The binder covers a patch on a VapC family toxin of a type II toxin-antitoxin system from the DPANN group. The patch consists of helical faces, an exposed strand and the loop that follows it.

Target sequence: MKQKYYLDTCIWRDYYENRSDKFRPLGEWALELLNLIIKNKDEILVSELVIKELGTEYSKGRIKDLFEINGVTILFIPTLQQQRFEAIKLSQKRKVHASDALHAVLARDNKAILVSRDNHFLELLDIVDVKKPEDLI

Starting binder: NLSNDYLYDLFAANAGSEEGVRRAAKAAHDEWAREQGFDPESEDMREFAQFLFEFFAEVLREEGLLN

Predicted starting complex, target first:
């Protein structure tokens, strides 16, 4: 059965920029996750929110180049108004940014693992399955 | 499914004009929406179709395949 992954924006940046956090090879861990996804023929979901957030730093052509990963299936998903409303309510109730809540709602509704290093998602573990790249490889 | 590879290939094949890309985007989206049980004319689905069009149209412009 195919697993679906929803990568938050920072994971895309870690991969593309091959980033490190002092002594942590964040880009290499993201790449290892992508290689696992390729091996298992799993899918990566991308939302308008992820593309908008990437767009603050990257052109659309560069974002499209990010999605041209050999052997990875990248699927675009819609964002529904009810999901936006739920994200706003979650943001207020759980004291997390509305964008983080929307990532979680989108990943949940698409039955995807949300891949992120952001500790704010600890407030949302009852809603969505959250994993760091290194915890999946 | 609305995969990056499928959409890019479809839109590039229709890149002779912005209208051609727009028609291809709408057709692919509407077919997908119906298969998923969505109303393609709903506000949510129209917004999603517009997003797909805008993203790939700009990609094609950056590649010089669309003016």
């Amino acid at each position: 059965m195919k697993q679906k992954y929803y990568l938050d924006t920072c994971i895309w940046r870690d991969y593309y920029e091959n980033r490190s956090d002092k002594f942590r090879p964040l880009g290499e861990w993201a790449l290892e996750l992508l290689n696992l996804i390729i091996k298992n023929k799993d899918e990566i979901l991308v939302s308008e929110l992820v593309i908008k957030e990437l767009g603050t730093e990257y052109s659309k052509g560069r974002i499209k180049d990010l999605f041209e990963i050999n052997g990875v299936t990248i699927l675009f998903i819609p964002t529904l108004q009810q999901q936006r409303f739920e994200a706003i309510k979650l943001s207020q109730k759980r004291k997390v940014h509305a964008s983080d809540a929307l990532h979680a709602v989108l990943a949940r509704d698409n039955k995807a693992i949300l891949v992120s290093r952001d500790n704010h998602f600890l407030e949302l573990l009852d809603i969505v399955d959250v994993k760091k790249p290194e915890d999946l490889i | 499914n609305l995969s990056n590879d499928y959409l890019y290939d479809l839109f590039a094949a229709n890149a002779g004009s912005e209208e051609g890309v727009r028609r291809a985007a709408k057709a692919a989206h509407d077919e997908w929406a119906r298969e998923q049980g969505f109303d393609p004319e709903s506000e949510d689905m129209r917004e999603f179709a517009q997003f797909l069009f805008e993203f790939f149209a700009e990609v094609l412009r950056e590649e010089g395949l669309l003016n």

The target's strand, Ile74 to Phe76, pairs with the backbone near the binder's N-terminus, while the binder's first and third helices surround Phe76. To one side lie the target's Pro78 and Leu80, and to the other its Lys60, Lys64, Phe67 and Glu68. All structures and effects described here are computed predictions, untested by experiment.

## Mutant 1: L7V + F38S

The binder's Leu7, in the first helix, rests on the target's Phe76, and its loop residue Phe38 rests on Leu80. Swapping in L7V + F38S is predicted to weaken binding greatly. Val7 hardly reaches Phe76, Ser38 has no lasting contact, and the binder's Phe51 and Phe55 also leave Phe76. Both changes remove hydrophobic bulk, and either could be responsible.

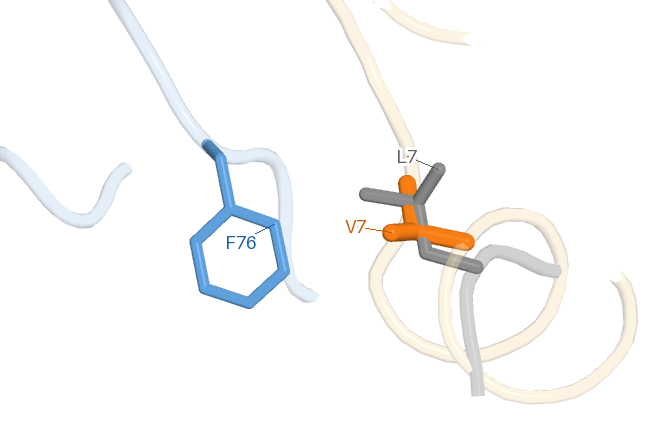
L7V beside the target's Phe76, with the old side chain gray, the new one orange and target residues blue. The close-ups each come from a single predicted structure, whose polar contacts are dashed; a bond that most other predictions lack is treated as absent in the text.

## Mutant 2: N4H + E47P

Asn4, in the first helix, touches the target's Phe67, Ile74 and Phe76 and forms a backbone hydrogen bond with Ile74. Glu47, in the third helix, only grazes the target's Glu48. Versus the starting design, this variant is probably the stronger binder, and it becomes the running best. His4 keeps the old contacts and adds Lys64, while Pro47 stays peripheral. The ring's extra packing may help, as may losing a negative charge near Glu48.

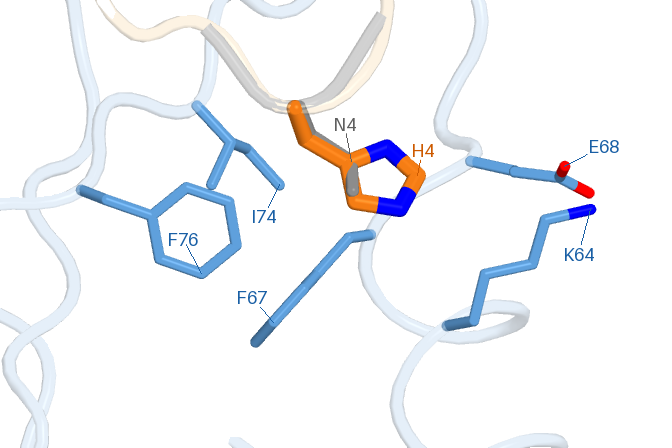
N4H with the target's Lys64, Phe67, Glu68, Ile74 and Phe76.

## Mutant 3: F48K

The binder's Phe48, in the third helix, lies across the target's Phe76, Ile77 and Pro78. With F48K, predicted affinity is far lower, so the change is dropped. Lys48 shifts toward Pro78, Thr79 and Leu80 and hydrogen-bonds to the Thr79 backbone, while the binder's Asp44 and Met45 lose their contacts. A flexible, charged chain seems a poor substitute for a ring on this nonpolar stretch.

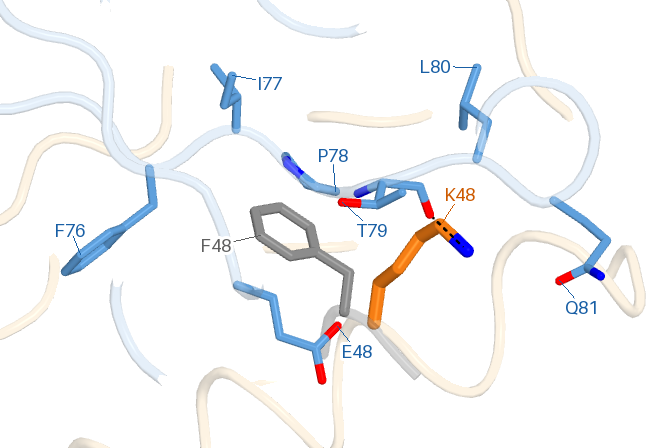
F48K with the target's Glu48 and Phe76 through Gln81.

## Mutant 4: Y8D

Tyr8, in the first helix, leans on the target's Lys64. Introducing Y8D is expected to leave a much weaker binder. Asp8 forms a salt bridge with Lys64 but also sits near the negative Glu68. The ion pair apparently cannot offset that repulsion and the loss of a ring against the lysine's hydrocarbon chain.

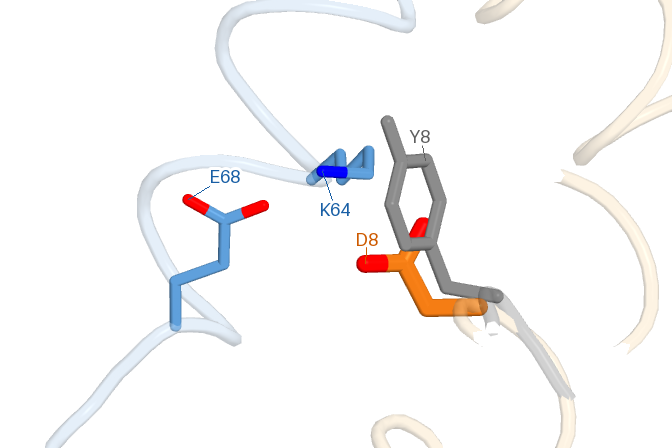
Y8D with the target's Lys64 and Glu68.

## Mutant 5: F48M + E58W

The binder's Phe48 covers the target's Phe76 to Pro78, and Glu58, further along the same helix, touches Lys60. Against the running best, this variant probably binds far more weakly. The complex cannot be modelled with confidence, so there are no reliable contacts to explain the result.

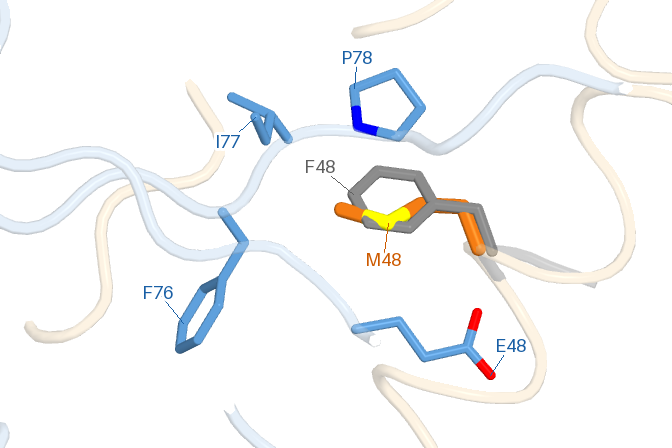
F48M with the target's Glu48, Phe76, Ile77 and Pro78.

## Mutant 6: Y8Q + V59Q

The binder's Tyr8 and its third-helix Val59 both touch the target's Lys64, and Val59 also reaches Lys60. Modelled affinity for Y8Q + V59Q is much lower. Gln8 trades Lys64 for a hydrogen bond to Glu68, and Gln59 keeps only Lys64. Nonpolar packing on the lysines may be worth more than the new polar contact.

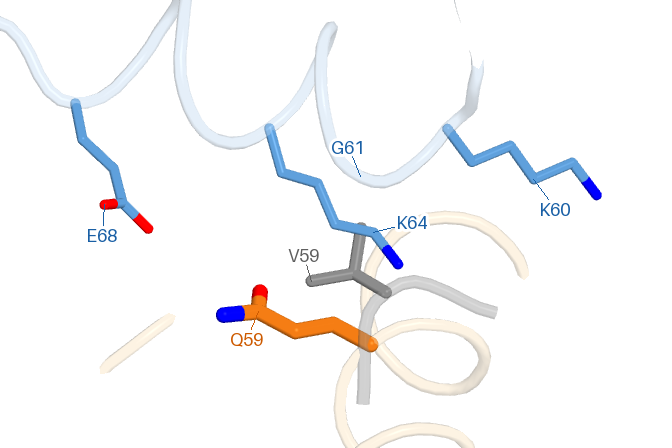
V59Q with the target's Lys60, Gly61, Lys64 and Glu68.

## Mutant 7: F38L + F48M

The binder's Phe38 sits on the target's Leu80, and Phe48 on Phe76 to Pro78. Making both changes should, by prediction, weaken binding sharply. Leu38 has no stable contact and Met48 misses Ile77, while the binder's Met45 leaves Pro78 and Phe51 leaves Phe76. Both new residues are hydrophobic, so ring size or shape probably matters at one or both sites.

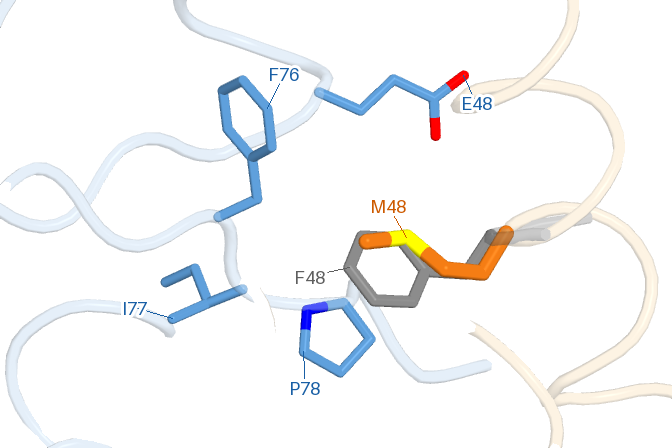
F48M with the target's Glu48, Phe76, Ile77 and Pro78.

## Mutant 8: E43Q

Glu43, in a binder loop, just brushes the target's Gln81. The E43Q variant probably binds about as well as the running best, which stays in place. Gln43 is equally marginal, suggesting that charge matters little at this edge.

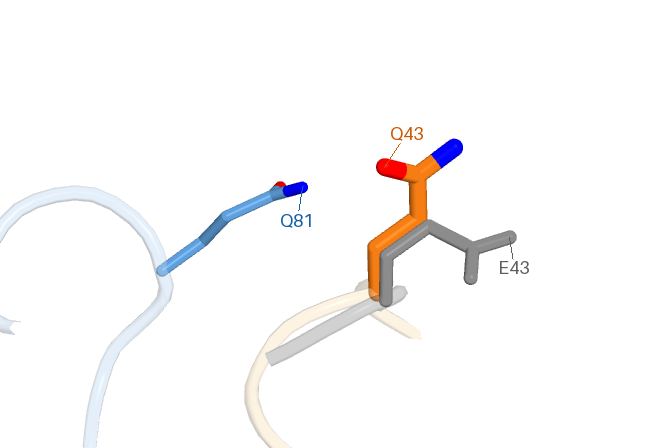
E43Q beside the target's Gln81.

## Mutant 9: L2E + F48Y

Leu2, in the binder's N-terminal loop, pairs its backbone with the target's Phe76, which the binder's Phe48 contacts along with Ile77 and Pro78. Computed affinity for L2E + F48Y falls steeply. Glu2 keeps the pairing, and Tyr48 keeps the packing and adds a hydrogen bond to the Phe76 backbone. The contacts do not explain the loss, though placing polar groups on a nonpolar patch may be costly.

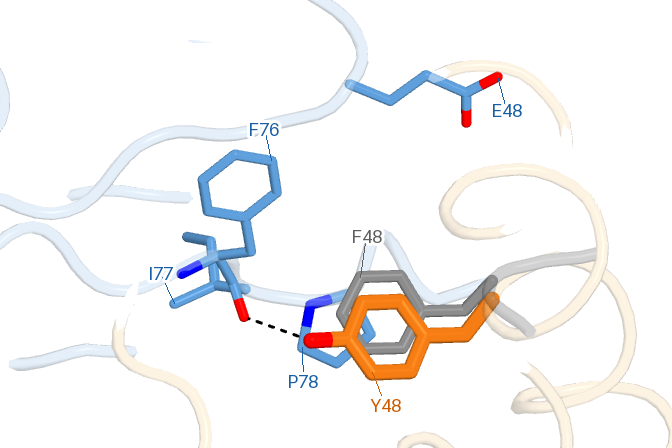
F48Y with the target's Glu48, Phe76, Ile77 and Pro78.

## Mutant 10: Y8N + P47A

The binder's Tyr8 rests on the target's Lys64, while Pro47 skims Glu48. Swapping in Y8N + P47A is predicted to give a far weaker binder. Asn8 scarcely meets Lys64 or Glu68 and Ala47 has no persistent contact, although His4 now reaches Glu68. As with Y8D, losing the ring is a plausible cause, but P47A may contribute.

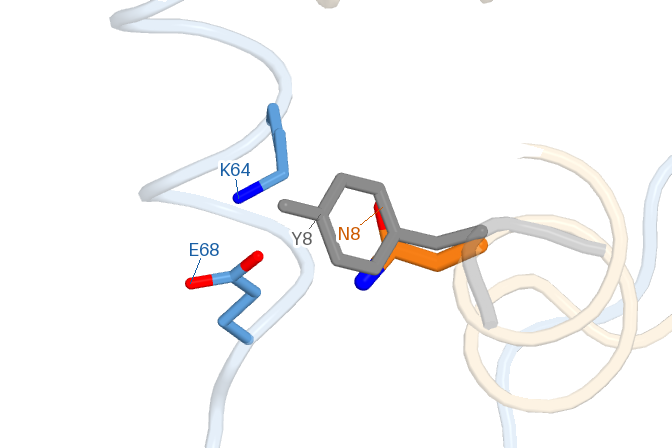
Y8N with the target's Lys64 and Glu68.

## Mutant 11: L2M

The binder's Leu2 holds the target's Phe76 through a backbone hydrogen bond. The L2M variant is probably a stronger binder than the running best, and replaces it. Met2 makes the same bond, so the contacts offer no clear explanation. Its flexible, nonpolar chain may simply fit better beside Phe76.

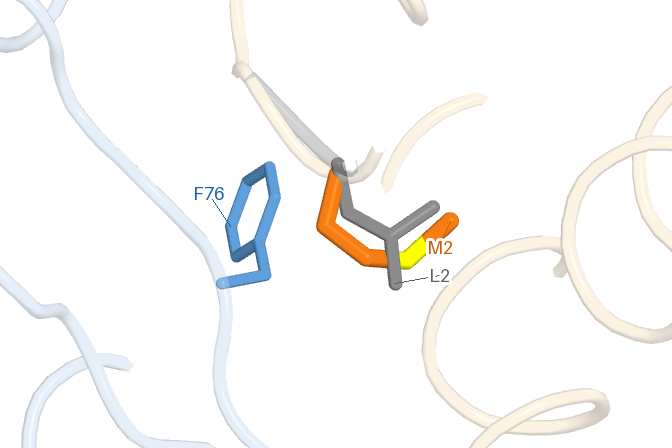
L2M beside the target's Phe76.

## Mutant 12: D5S

Asp5, in the first helix, lightly touches the target's Phe67 and Glu68. Predicted affinity with D5S is similar, and the change is not kept. Ser5 makes no regular contact, so this position seems to contribute little.

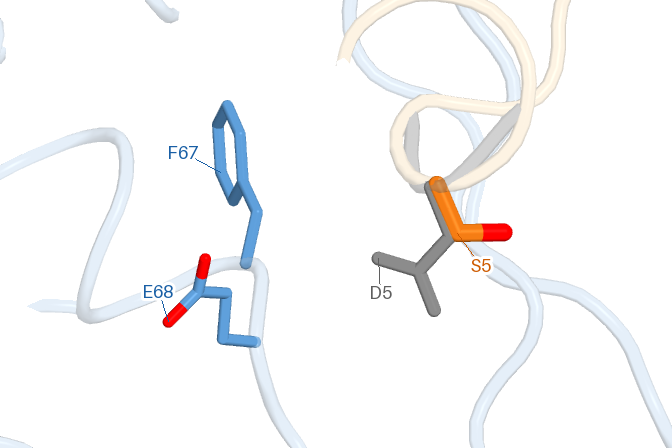
D5S with the target's Phe67 and Glu68.

## Mutant 13: V59E

The binder's Val59 nestles against the target's Lys60 and Lys64. Putting in V59E is expected to weaken binding considerably. Glu59 keeps Lys64, but both it and the binder's Glu63 lie near the target's Glu68. The binder's Glu58 gains a salt bridge to Lys60, yet Tyr8 leaves Lys64 and Phe55 leaves Lys60 and Ile63. Repulsion and disturbed packing likely outweigh the attraction to the lysines.

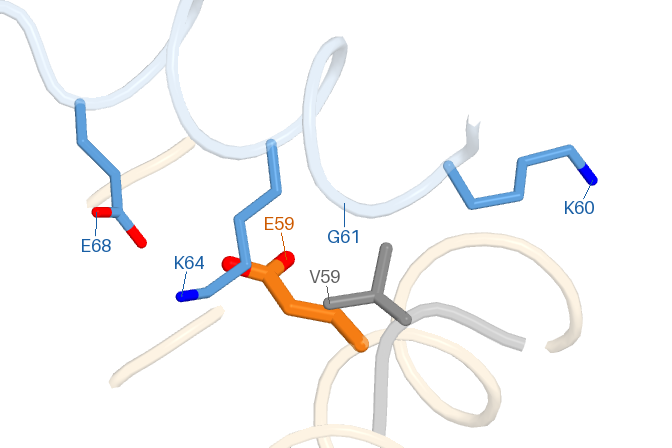
V59E with the target's Lys60, Gly61, Lys64 and Glu68.

## Mutant 14: M45V + F51Y

In the third helix, Met45 touches the target's Pro78, and Phe51 touches the target's Glu48, Ile51 and Phe76. Compared with the running best, this variant is probably much weaker. Val45 loses Pro78 and only grazes Leu80, Tyr51 loses Phe76, and the binder's Asp44 and Glu62 each give up a contact. Shorter reach at 45, a poorly accommodated hydroxyl at 51, or both could account for it.

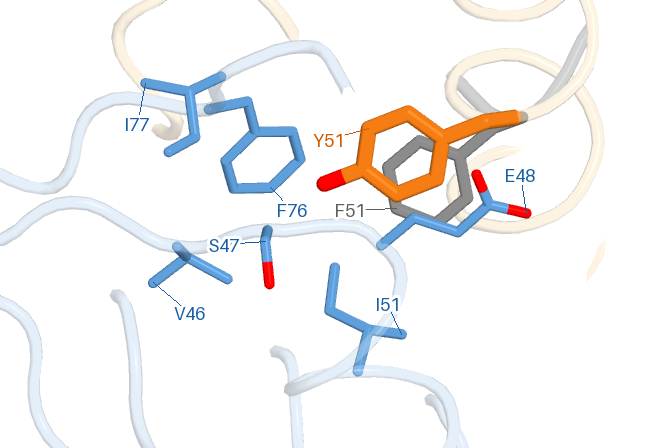
F51Y with the target's Val46, Ser47, Glu48, Ile51, Phe76 and Ile77.

## Mutant 15: H4F + F11L

The binder's His4 sits against the target's Phe67, Ile74 and Phe76, whereas Phe11, in the same helix, has no lasting target contact. Modelled affinity for H4F + F11L is higher, making this the running best. Phe4 keeps the backbone bond to Ile74 and packs on all three residues plus Lys64 and Glu68. The binder's Glu63 also gains packing on Lys64. A larger, nonpolar ring plausibly suits this site, though Leu11, still away from the target, could help indirectly.

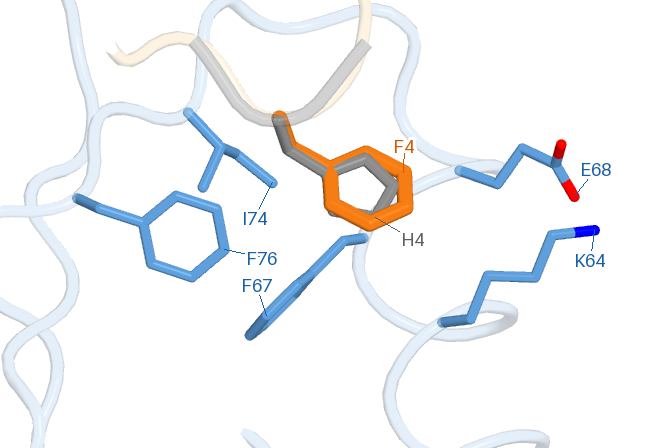
H4F with the target's Lys64, Phe67, Glu68, Ile74 and Phe76.

## Mutant 16: F48H + F51A

The binder's Phe48 and Phe51 both press on the target's Phe76 and also reach Ile77 and Pro78, and Glu48 and Ile51, respectively. Swapping in F48H + F51A is predicted to weaken binding. His48 retains Ile77 and Pro78, and Ala51 only Glu48. Neither touches Phe76, and the reduced cover of that ring is the likely cost.

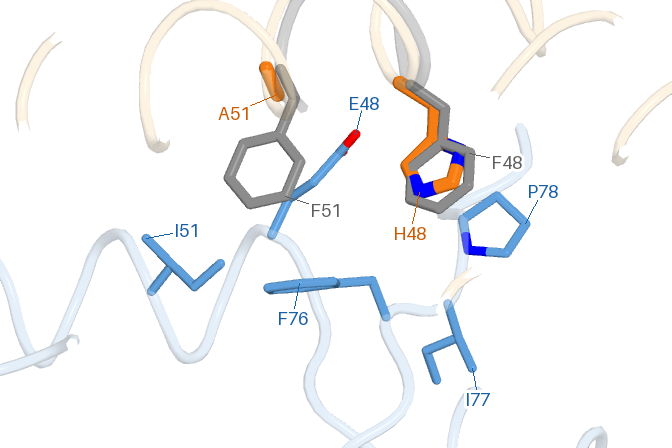
F48H + F51A with the target's Glu48, Ile51, Phe76, Ile77 and Pro78.

## Mutant 17: F4M + F48Y

The binder's Phe4 spans the target's Lys64, Phe67, Glu68, Ile74 and Phe76, and Phe48 covers Phe76 to Pro78. Versus the running best, this variant is probably the weaker binder. Met4 loses Glu68. Tyr48 adds a contact with the target's Glu48 and again bonds to the Phe76 backbone, but the binder's Phe51 slips off Phe76. Either the lost ring or the added hydroxyl may loosen the packing.

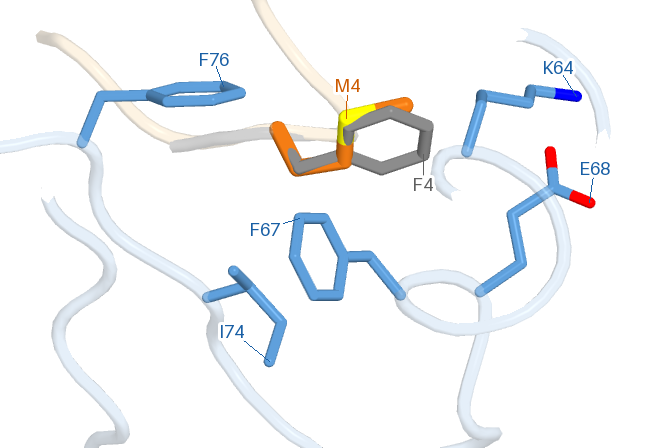
F4M with the target's Lys64, Phe67, Glu68, Ile74 and Phe76.

## Mutant 18: M45T + E58Y

The binder's Met45 touches the target's Pro78, and Glu58 touches Lys60. Computed affinity for M45T + E58Y is far lower. Thr45 has no stable contact. Tyr58 still meets Lys60, but the binder's Glu62 loses its hydrogen bonds to the target's Ser59 and the Lys60 backbone. Both ends of the third helix seem to suffer, and the changes cannot be judged separately.

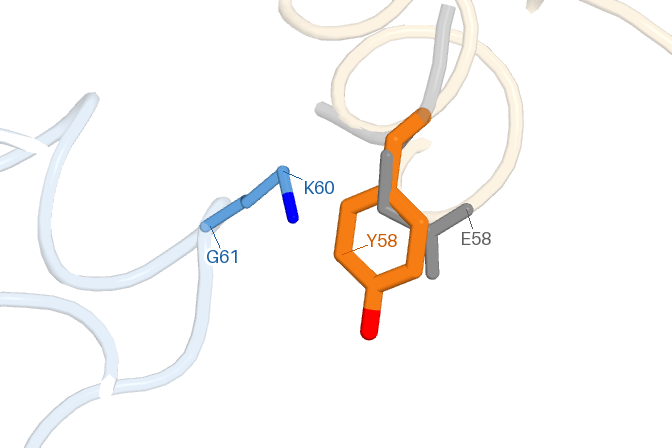
E58Y with the target's Lys60 and Gly61.

## What the target wants

The best design is mutant 15, which carries L2M + N4F + F11L + E47P. It is predicted to bind far more strongly than the starting design, with a confidently modelled interface.

Final binder: NMSFDYLYDLLAANAGSEEGVRRAAKAAHDEWAREQGFDPESEDMRPFAQFLFEFFAEVLREEGLLN

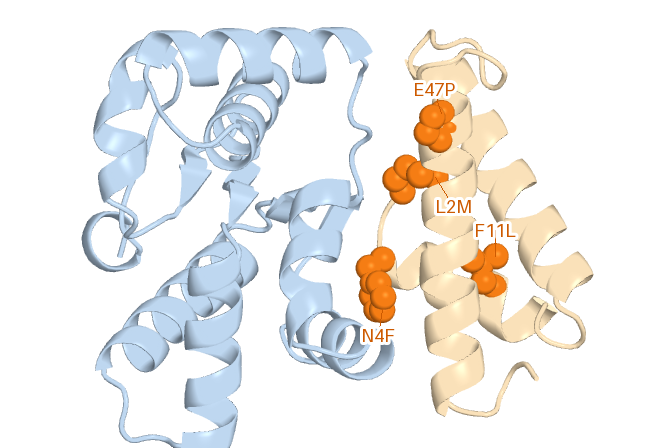
The final complex, with the target pale blue, the binder pale orange and side chains that differ from the start as orange spheres.

The predictions favor a hydrophobic enclosure around the target's Phe76, built from the binder's Met2, Phe4, Leu7, Phe48, Phe51, Leu52, Phe55 and Phe56, with backbone pairing at positions 2 and 4. Methionine is preferred to leucine at 2, and the best design has phenylalanine at 4. Every mutant that replaces Phe48 fares worse, although only lysine is tried alone. Large nonpolar side chains at binder positions 32, 38 and 45 extend the cover to the target's Pro78 and Leu80.

Around the target's Lys60 and Lys64, the predictions favor packing from the binder's Tyr8 and Val59, with Glu62 supplying hydrogen bonds and Glu63 a salt bridge. Binder positions 5 and 43 tolerate the mild changes tried. The models argue against acids at 8 or 59, close to the target's Glu68, and against shrinking the hydrophobic contacts or trading them for a new hydrogen bond or salt bridge.